# Design review of an antibody Fv against a putative Berkelbacteria zinc protease

The binder covers a surface made mostly of beta strands, where several lysines lie beside small nonpolar side chains and a few polar and acidic ones. The target is a putative ATP-dependent zinc protease domain-containing protein from Candidatus Berkelbacteria. Nothing here is measured: all structures and effects on binding are a model's predictions.

Target: MKKKKKIIGVIEKIVIAGCNGKKKKVLARIDTGAALTSIDETIARKIGYLETIKEFEKRLSICEKKILKMNRAERENCFSNTPGLKKYIKINSAHGFSFRPIVNISLNINNMDIESEATIIDRSHLKYPVIIGRKDLSGFLVNIISEKI

Starting Fv: VH: EVQLQESGPSLVKPSQTLSLTCSVTGDSVTSHEWSWIRKFPGNKLEYMGYIDEKDVTFYHPSLKSRISITRDTSKNQYYLQLNSVTTEDTATYYCARSGSAYWGQGTSVTVSS VL: DIVLTQSPATLSVTPGDSVSLSCRASQSVKKFLHWYQQKSHESPRLLIKYATTLESGIPSRFSGSGSGTDFTLSINSVETEDFGMYFCQQNWNLLETFGGGTKLEIK

Backbone model:
Amino acid sequence: MKKKKKIIGVIEKIVIAGCNGKKKKVLARIDTGAALTSIDETIARKIGYLETIKEFEKRLSICEKKILKMNRAERENCFSNTPGLKKYIKINSAHGFSFRPIVNISLNINNMDIESEATIIDRSHLKYPVIIGRKDLSGFLVNIISEKI
Amino acid sequence: EVQLQESGPSLVKPSQTLSLTCSVTGDSVTSHEWSWIRKFPGNKLEYMGYIDEKDVTFYHPSLKSRISITRDTSKNQYYLQLNSVTTEDTATYYCARSGSAYWGQGTSVTVSS
Amino acid sequence: DIVLTQSPATLSVTPGDSVSLSCRASQSVKKFLHWYQQKSHESPRLLIKYATTLESGIPSRFSGSGSGTDFTLSINSVETEDFGMYFCQQNWNLLETFGGGTKLEIK
């Protein structure tokens, strides 16, 4: 028998956990147009990634003059041994680029457990501090008419 | 020092609304998540729901049709309303700061004619 | 709903005995499992948070272990003030739940 997928709305209250036993209940936008889950820096700090963010930014500032000339291995070495860091991502924009940290997260969405990763980005000017991307939505059907707030 | 104290009636008639107040001192009701828990005769604890720092609520599914949790920031209080009570709502009611050691002393509520 | 099953329901011991109380979750709660003590006519008292972390002010004879679905509260050398009810509680999902409790009583 096929397992029935749960139905969720375009806005969901979720539980997100990081490290050191820290978690937060947040409103998240369910975004089928995004591949990856992303979280605001404030949320990332509250779920245990404050030191990760500080160290990532410190290392980025040390490497910033050389980073465009580095190959992949050299760039990874810039961030090696950063506590709590899973990986990083280069984000391009019309005015240049930035590097952002990716950390492990645990999600509980509509009573489903999901182990995933999240990009830490500045979402302070947006309505929802967390975006749940397609890679974390495989167990769900999204009802585009329903808001579950 | 954070302190919570429940207040309200100790006796409520069936079909009426139970209304309880939690007074918070030593902390702001807008800075954390605040919950209501009850303990039935026989020592069964039930998490009833919460209100968070952004005024968003969550309710136990079995209570959702008749429960309301609200707050008053000027009085630094938050409230429980439970509509259409029956004798099965007889319990000791606690307010608590979610995920913490801070609980009220509890208030015993009996639902009977 | 995440169901927490505590065993035994009642544990009769003599002061000085060492005991272990069990809590089993119907699905993983990771480390988001907490232990409370409740004596007659008192509010619950937090003993252990996040499965293993002793709450400030709680005697070191209390300890917690486990993760996922199986958790244990241990009391080394029970003292007379330790008699009462013990509850586990999970807050991994939005609907937080409590176990049915274990009564620790004097033999």

Binder residues carry VH or VL and are numbered sequentially along each chain. Residues without a chain label belong to the target.

1. Predicted binding with VL N93S improves greatly over the starting design. In CDR-L3, the asparagine hydrogen-bonds to N111, whereas serine only grazes V15, K25, N108 and N111. A smaller side chain may let the loop settle more comfortably, but the contacts do not explain so large a gain. This mutant becomes the running best.

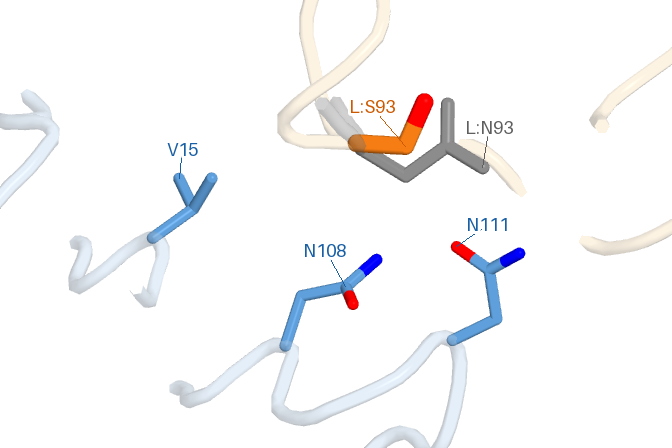
VL N93S beside V15, N108 and N111, with the old side chain gray, the new one orange and target residues blue. The close-ups each come from a single predicted structure, whose polar contacts are dashed; the text goes by what most predictions agree on, which may be fewer bonds.

2. The VH Y50F + VH F58T + VL K30W mutant probably binds far less strongly. Beforehand, VH Y50 rests against K25, VH F58 brushes K13, and VL K30 forms salt bridges with D113 and E115. The mutant cannot be placed reliably on the target, so its contacts are unknown. Losing the positive charge opposite two acids is a plausible cause, though the three mutations cannot be separated. None is kept.

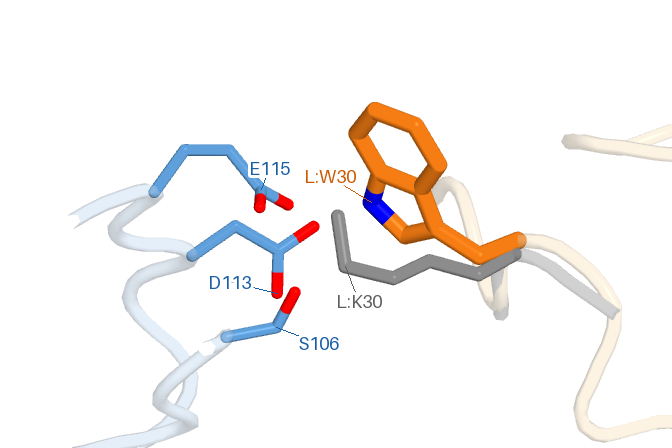
VL K30W laid onto the earlier design's pose, near S106, D113 and E115.

3. The binder is changed by VL Y50I + VL E96D, and the predicted result is stronger binding. Isoleucine in CDR-L2 lies against G21, as tyrosine does. The shorter acid at VL 96 keeps its salt bridge to K25 but stops packing against it, and VH E33 loses both its packing and its salt bridge with that lysine. These losses do not account for the gain. Both mutations enter the running best.

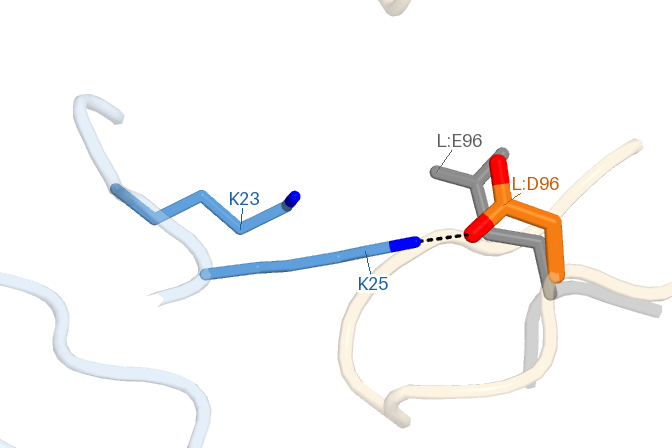
VL E96D with K23 and K25.

4. With VH D52W + VL W92L, the modelled complex seems about as tightly bound. VL W92 spreads across V15, A17, S106, L107, N108 and D113 and hydrogen-bonds to D113, while leucine hardly reaches that patch. Meanwhile, tryptophan at VH 52 turns a marginal contact into packing on K13, V26 and K25. VH E33 also regains K25, and VL K30 hydrogen-bonds to S106. Gains and losses may cancel, and the pair is not kept.

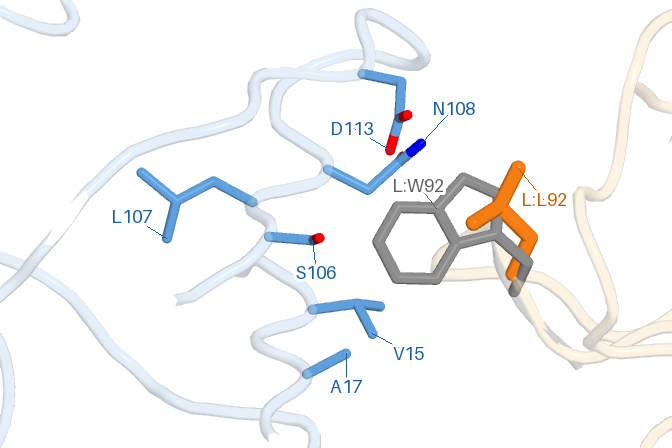
VL W92L with V15, A17, S106, L107, N108 and D113.

5. In the computed complex, VH T57E + VL N91D + VL W92Y binds about as favorably as the running best. VH 57 keeps its backbone hydrogen bond to K13, which needs no particular side chain. VL D91 adds a salt bridge to its contacts with K23, and VL F32 picks up K22. Tyrosine at VL 92 covers less surface than tryptophan but retains the D113 hydrogen bond and adds a backbone bond to N108. The new contacts may offset the smaller ring. The running best is unchanged.

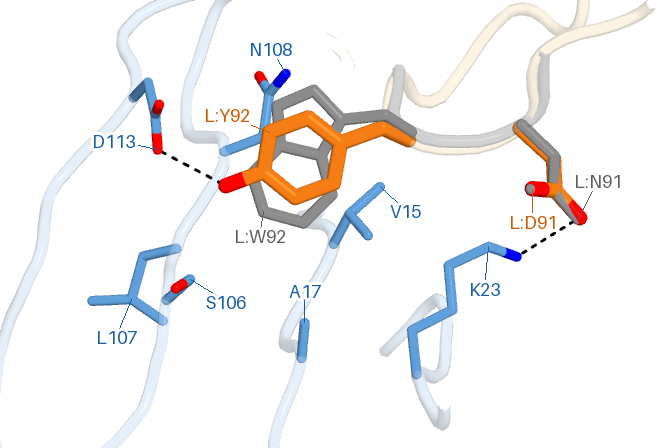
VL W92Y + VL N91D with V15, K23, N108, D113 and their neighbors.

6. With VH Y50D + VH V56L + VL D96E, predicted binding goes up. VH 50 trades aromatic packing on K25 for a salt bridge, and the restored glutamate at VL 96 both packs against that lysine and pairs with its charge. Leucine at VH 56 reaches V26 as well as K13 and L27. Elsewhere, VL W92 gains a backbone hydrogen bond to N108, and VH F58 stops packing on K13. Two acids around K25 and broader nonpolar coverage could each help. All three mutations are carried forward.

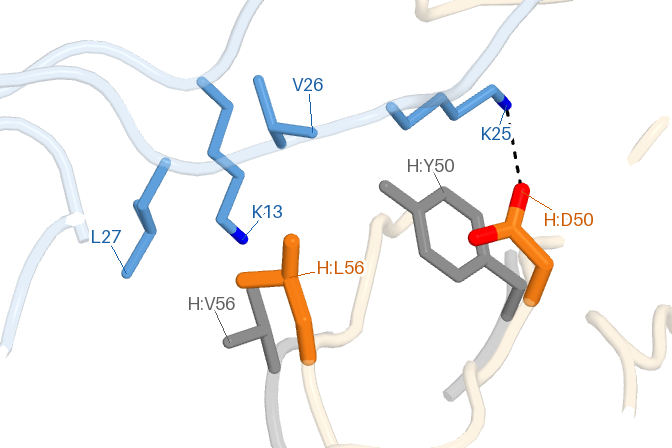
VH V56L + VH Y50D with K13, K25, V26 and L27.

7. Predicted binding with VH L56E holds. Leucine's packing on K13, V26 and L27 gives way to faint contact with K13 and L27, and VH E33 loses its salt bridge to K24. The glutamate forms no salt bridge with the nearby K13. This suggests that close packing at VH 56 is dispensable, although leucine stays in the running best.

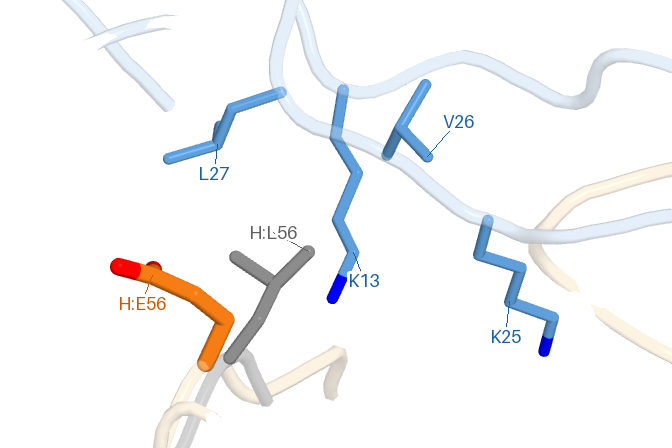
VH L56E with K13, K25, V26 and L27.

8. The VL F32Y mutant is predicted to bind about as strongly. Either ring in CDR-L1 lies against A17, G21 and K23, and the added hydroxyl finds no hydrogen-bond partner on the target. VL E96 loses its packing on K25 without evident cost. The shared ring appears sufficient, and phenylalanine is retained.

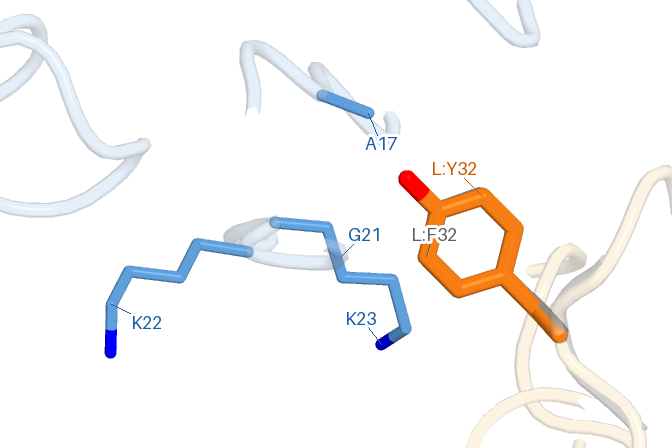
VL F32Y with A17, G21, K22 and K23.

9. The binder is changed by VH E33F + VH D52T, and modelled binding is impaired. Both acids form salt bridges with K24 in the running best. Phenylalanine instead leans on K24 and K25, while threonine only skims K25. VH Y47 gains a hydrogen bond to K25, but VL W92 loses its backbone bond to N108 and VL E96 its packing on K25. Removing two negative charges from a lysine-rich site may be the cost. The pair is dropped.

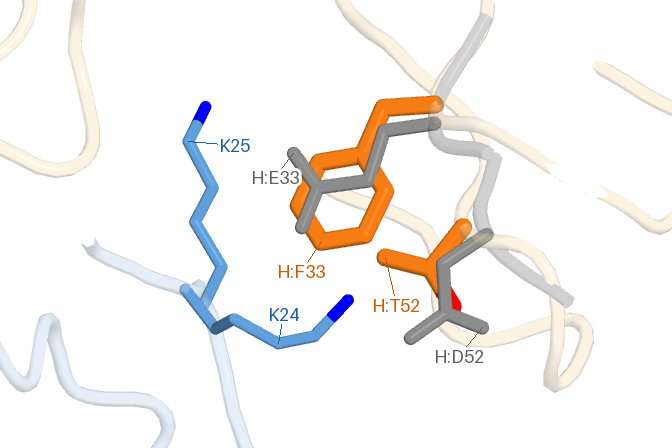
VH E33F + VH D52T with K24 and K25.

10. With VH D50I + VL Q27R + VL W92F, the predicted complex seems much more loosely bound. Isoleucine touches K25 but cannot pair with its charge. Phenylalanine at VL 92 packs only on D113 and loses both of tryptophan's hydrogen bonds, while arginine at VL 27 preserves the bond to the N111 backbone. VH E33 shifts from K24 to K25, and VL L94 loses its backbone bond to K25. The changes at VH 50 and VL 92 are the likelier causes, though neither is isolated. Nothing is carried forward.

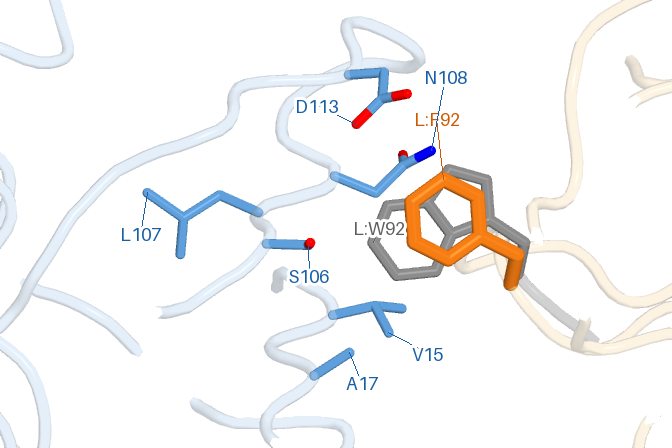
VL W92F with V15, A17, S106, L107, N108 and D113.

11. In the modelled complex, VL N91I + VL W92E binds far less favorably than the running best. Isoleucine keeps asparagine's backbone bond and packing with K23. Glutamate pairs with K23 and hydrogen-bonds to N108, but gives up tryptophan's broad packing and brings a negative charge close to D113. VL L94 also loses contact with I14. Lost coverage and charge repulsion probably outweigh the new polar contacts, and both mutations are discarded.

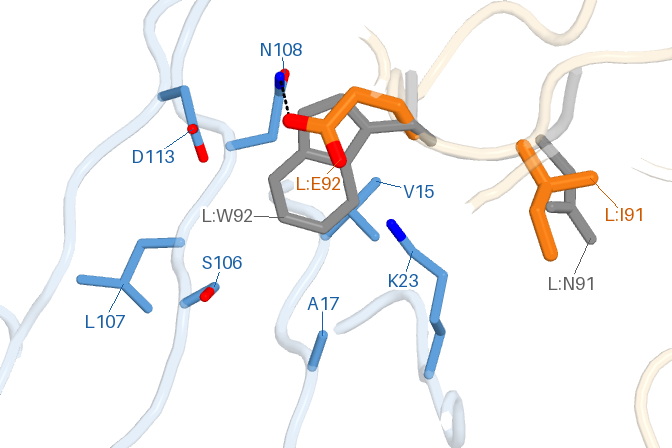
VL W92E + VL N91I with V15, K23, N108, D113 and their neighbors.

12. With VL L94V, computed binding stays put. Leucine lies across K13, I14, V15 and K25, whereas the shorter valine packs only on I14 and K25. The backbone hydrogen bond to K25 survives, and VL S93 gains a hydrogen bond to N111. The full reach of leucine seems unnecessary, but the running best stands.

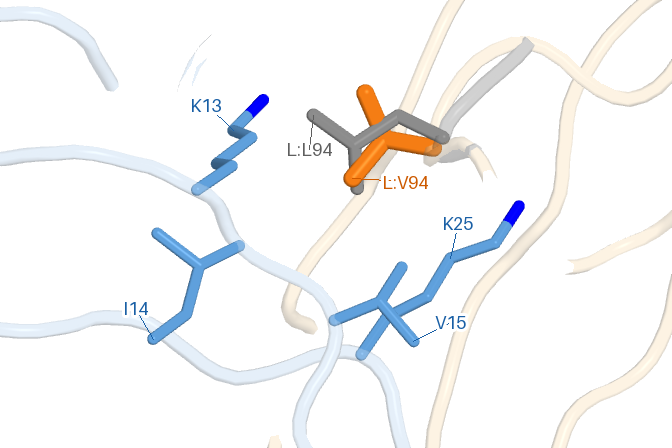
VL L94V with K13, I14, V15 and K25.

13. Binding with VH L56I + VL L94A is expected to hold. Isoleucine makes only glancing contact with K13 and L27, and alanine keeps just the packing and backbone bond with K25. VH F58 now packs on K13 and K25, and VL I2 on N111, which may compensate. VH E33 and VH D52 lose their salt bridges to K24, so those particular pairings appear inessential while the acids remain. Neither mutation is adopted.

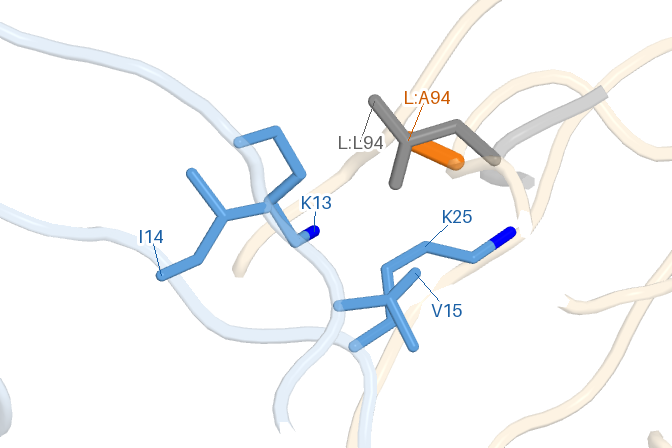
VL L94A with K13, I14, V15 and K25.

14. The VH E53N mutant probably binds about as strongly, by the model's estimate. Glutamate bridges K24 and the helix residue K46, while neutral asparagine scarcely meets either. These salt bridges may add little because VH E33 and VH D52 already serve K24. Glutamate is retained.

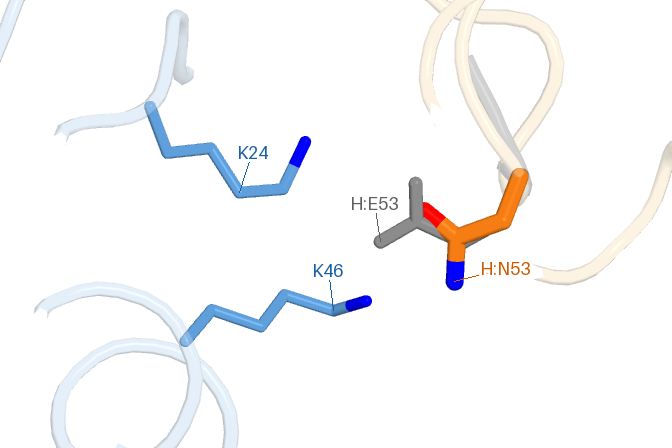
VH E53N with K24 and K46.

15. The binder is changed by VH E53L + VL N91K, and a large loss of binding is predicted. Leucine gives up the bridges to K24 and K46 and finds no lasting contact. Lysine at VL 91 keeps the backbone bond to K23 but no longer packs against it. VH D50 gains a salt bridge to K13, while VH D52, VH L56 and VH T57 lose contacts with K24, V26 and K13, respectively. Since removing the VH 53 charge is tolerated in mutant 14, a positive charge beside K23 is the stronger suspect, though leucine may contribute. The pair is rejected.

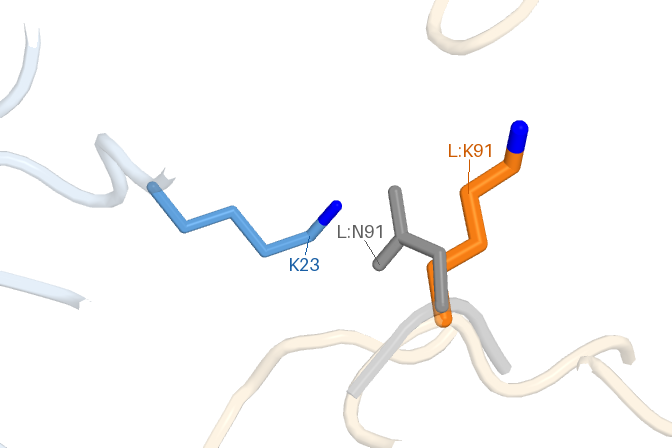
VL N91K with K23.

16. With VH D52E, the computed complex seems just as tightly bound. The longer acid keeps the salt bridge to K24, while VH E33 exchanges its own K24 bridge for packing on K25. The flexible lysine apparently accommodates either length. Aspartate stays.

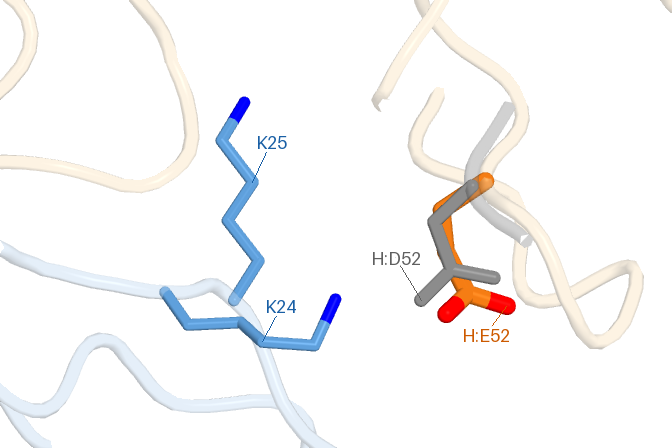
VH D52E with K24 and K25.

17. In the predicted complex, VL S28K binds about as favorably as the running best. Serine and lysine both sit at the fringe of D113, and no salt bridge forms. VL Q27 loses its hydrogen bond to the N111 backbone with no clear penalty. The position seems too peripheral for the added charge to help, and the mutation is not kept.

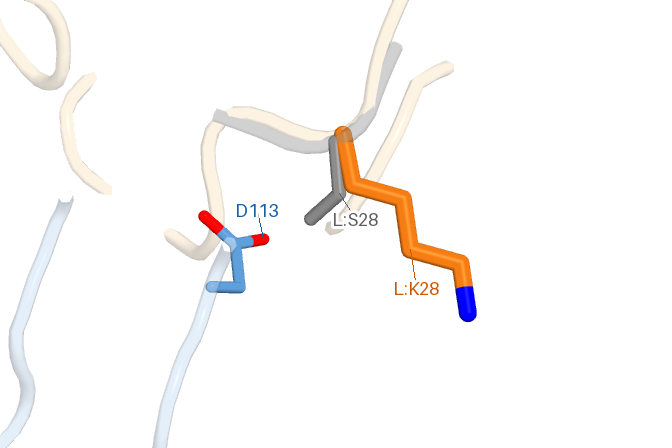
VL S28K with D113.

The best design overall is mutant 6, which differs from the start by VH Y50D + VH V56L + VL Y50I + VL N93S, with VL 96 back at glutamate. It is predicted to bind far better than the starting Fv, and its interface is modelled with confidence.

Final Fv: VH: EVQLQESGPSLVKPSQTLSLTCSVTGDSVTSHEWSWIRKFPGNKLEYMGDIDEKDLTFYHPSLKSRISITRDTSKNQYYLQLNSVTTEDTATYYCARSGSAYWGQGTSVTVSS VL: DIVLTQSPATLSVTPGDSVSLSCRASQSVKKFLHWYQQKSHESPRLLIKIATTLESGIPSRFSGSGSGTDFTLSINSVETEDFGMYFCQQNWSLLETFGGGTKLEIK

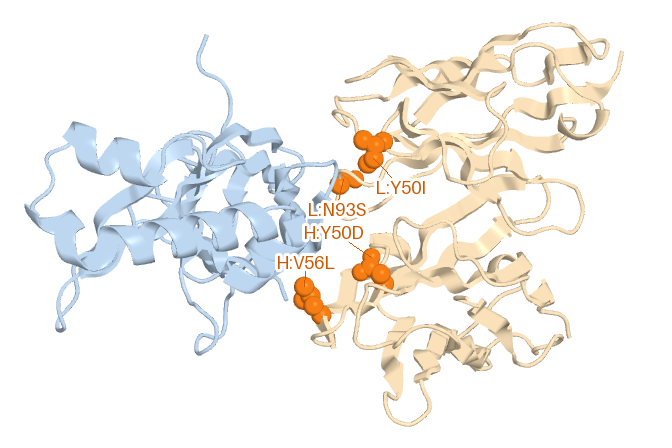
The final complex, with the target pale blue, the binder pale orange and side chains that differ from the start as orange spheres.

The predictions favor acidic side chains facing the target's lysines: VH D50 and VL E96 at K25, and VH E33 and VH D52 near K24. Either acid serves at VH 52, and the charge at VH 53 can be spared. They also favor a large aromatic that can donate a hydrogen bond at VL 92, covering V15 and N108 and bonding to D113. Tryptophan covers the most, and tyrosine and leucine are seen to break even only alongside other mutations. Serine at VL 93 gives the one large gain traceable to a single mutation. Phenylalanine or tyrosine suits VL 32, VH 56 is permissive, and VL 94 accepts smaller nonpolar residues that keep its backbone bond to K25.

What to avoid is less certain, because every predicted loss involves several mutations. The likeliest hazards are a positive charge at VL 91, an acid or phenylalanine at VL 92, a bulky neutral replacement for VL K30, and stripping away the acids at VH 50 or at VH 33 and VH 52 together.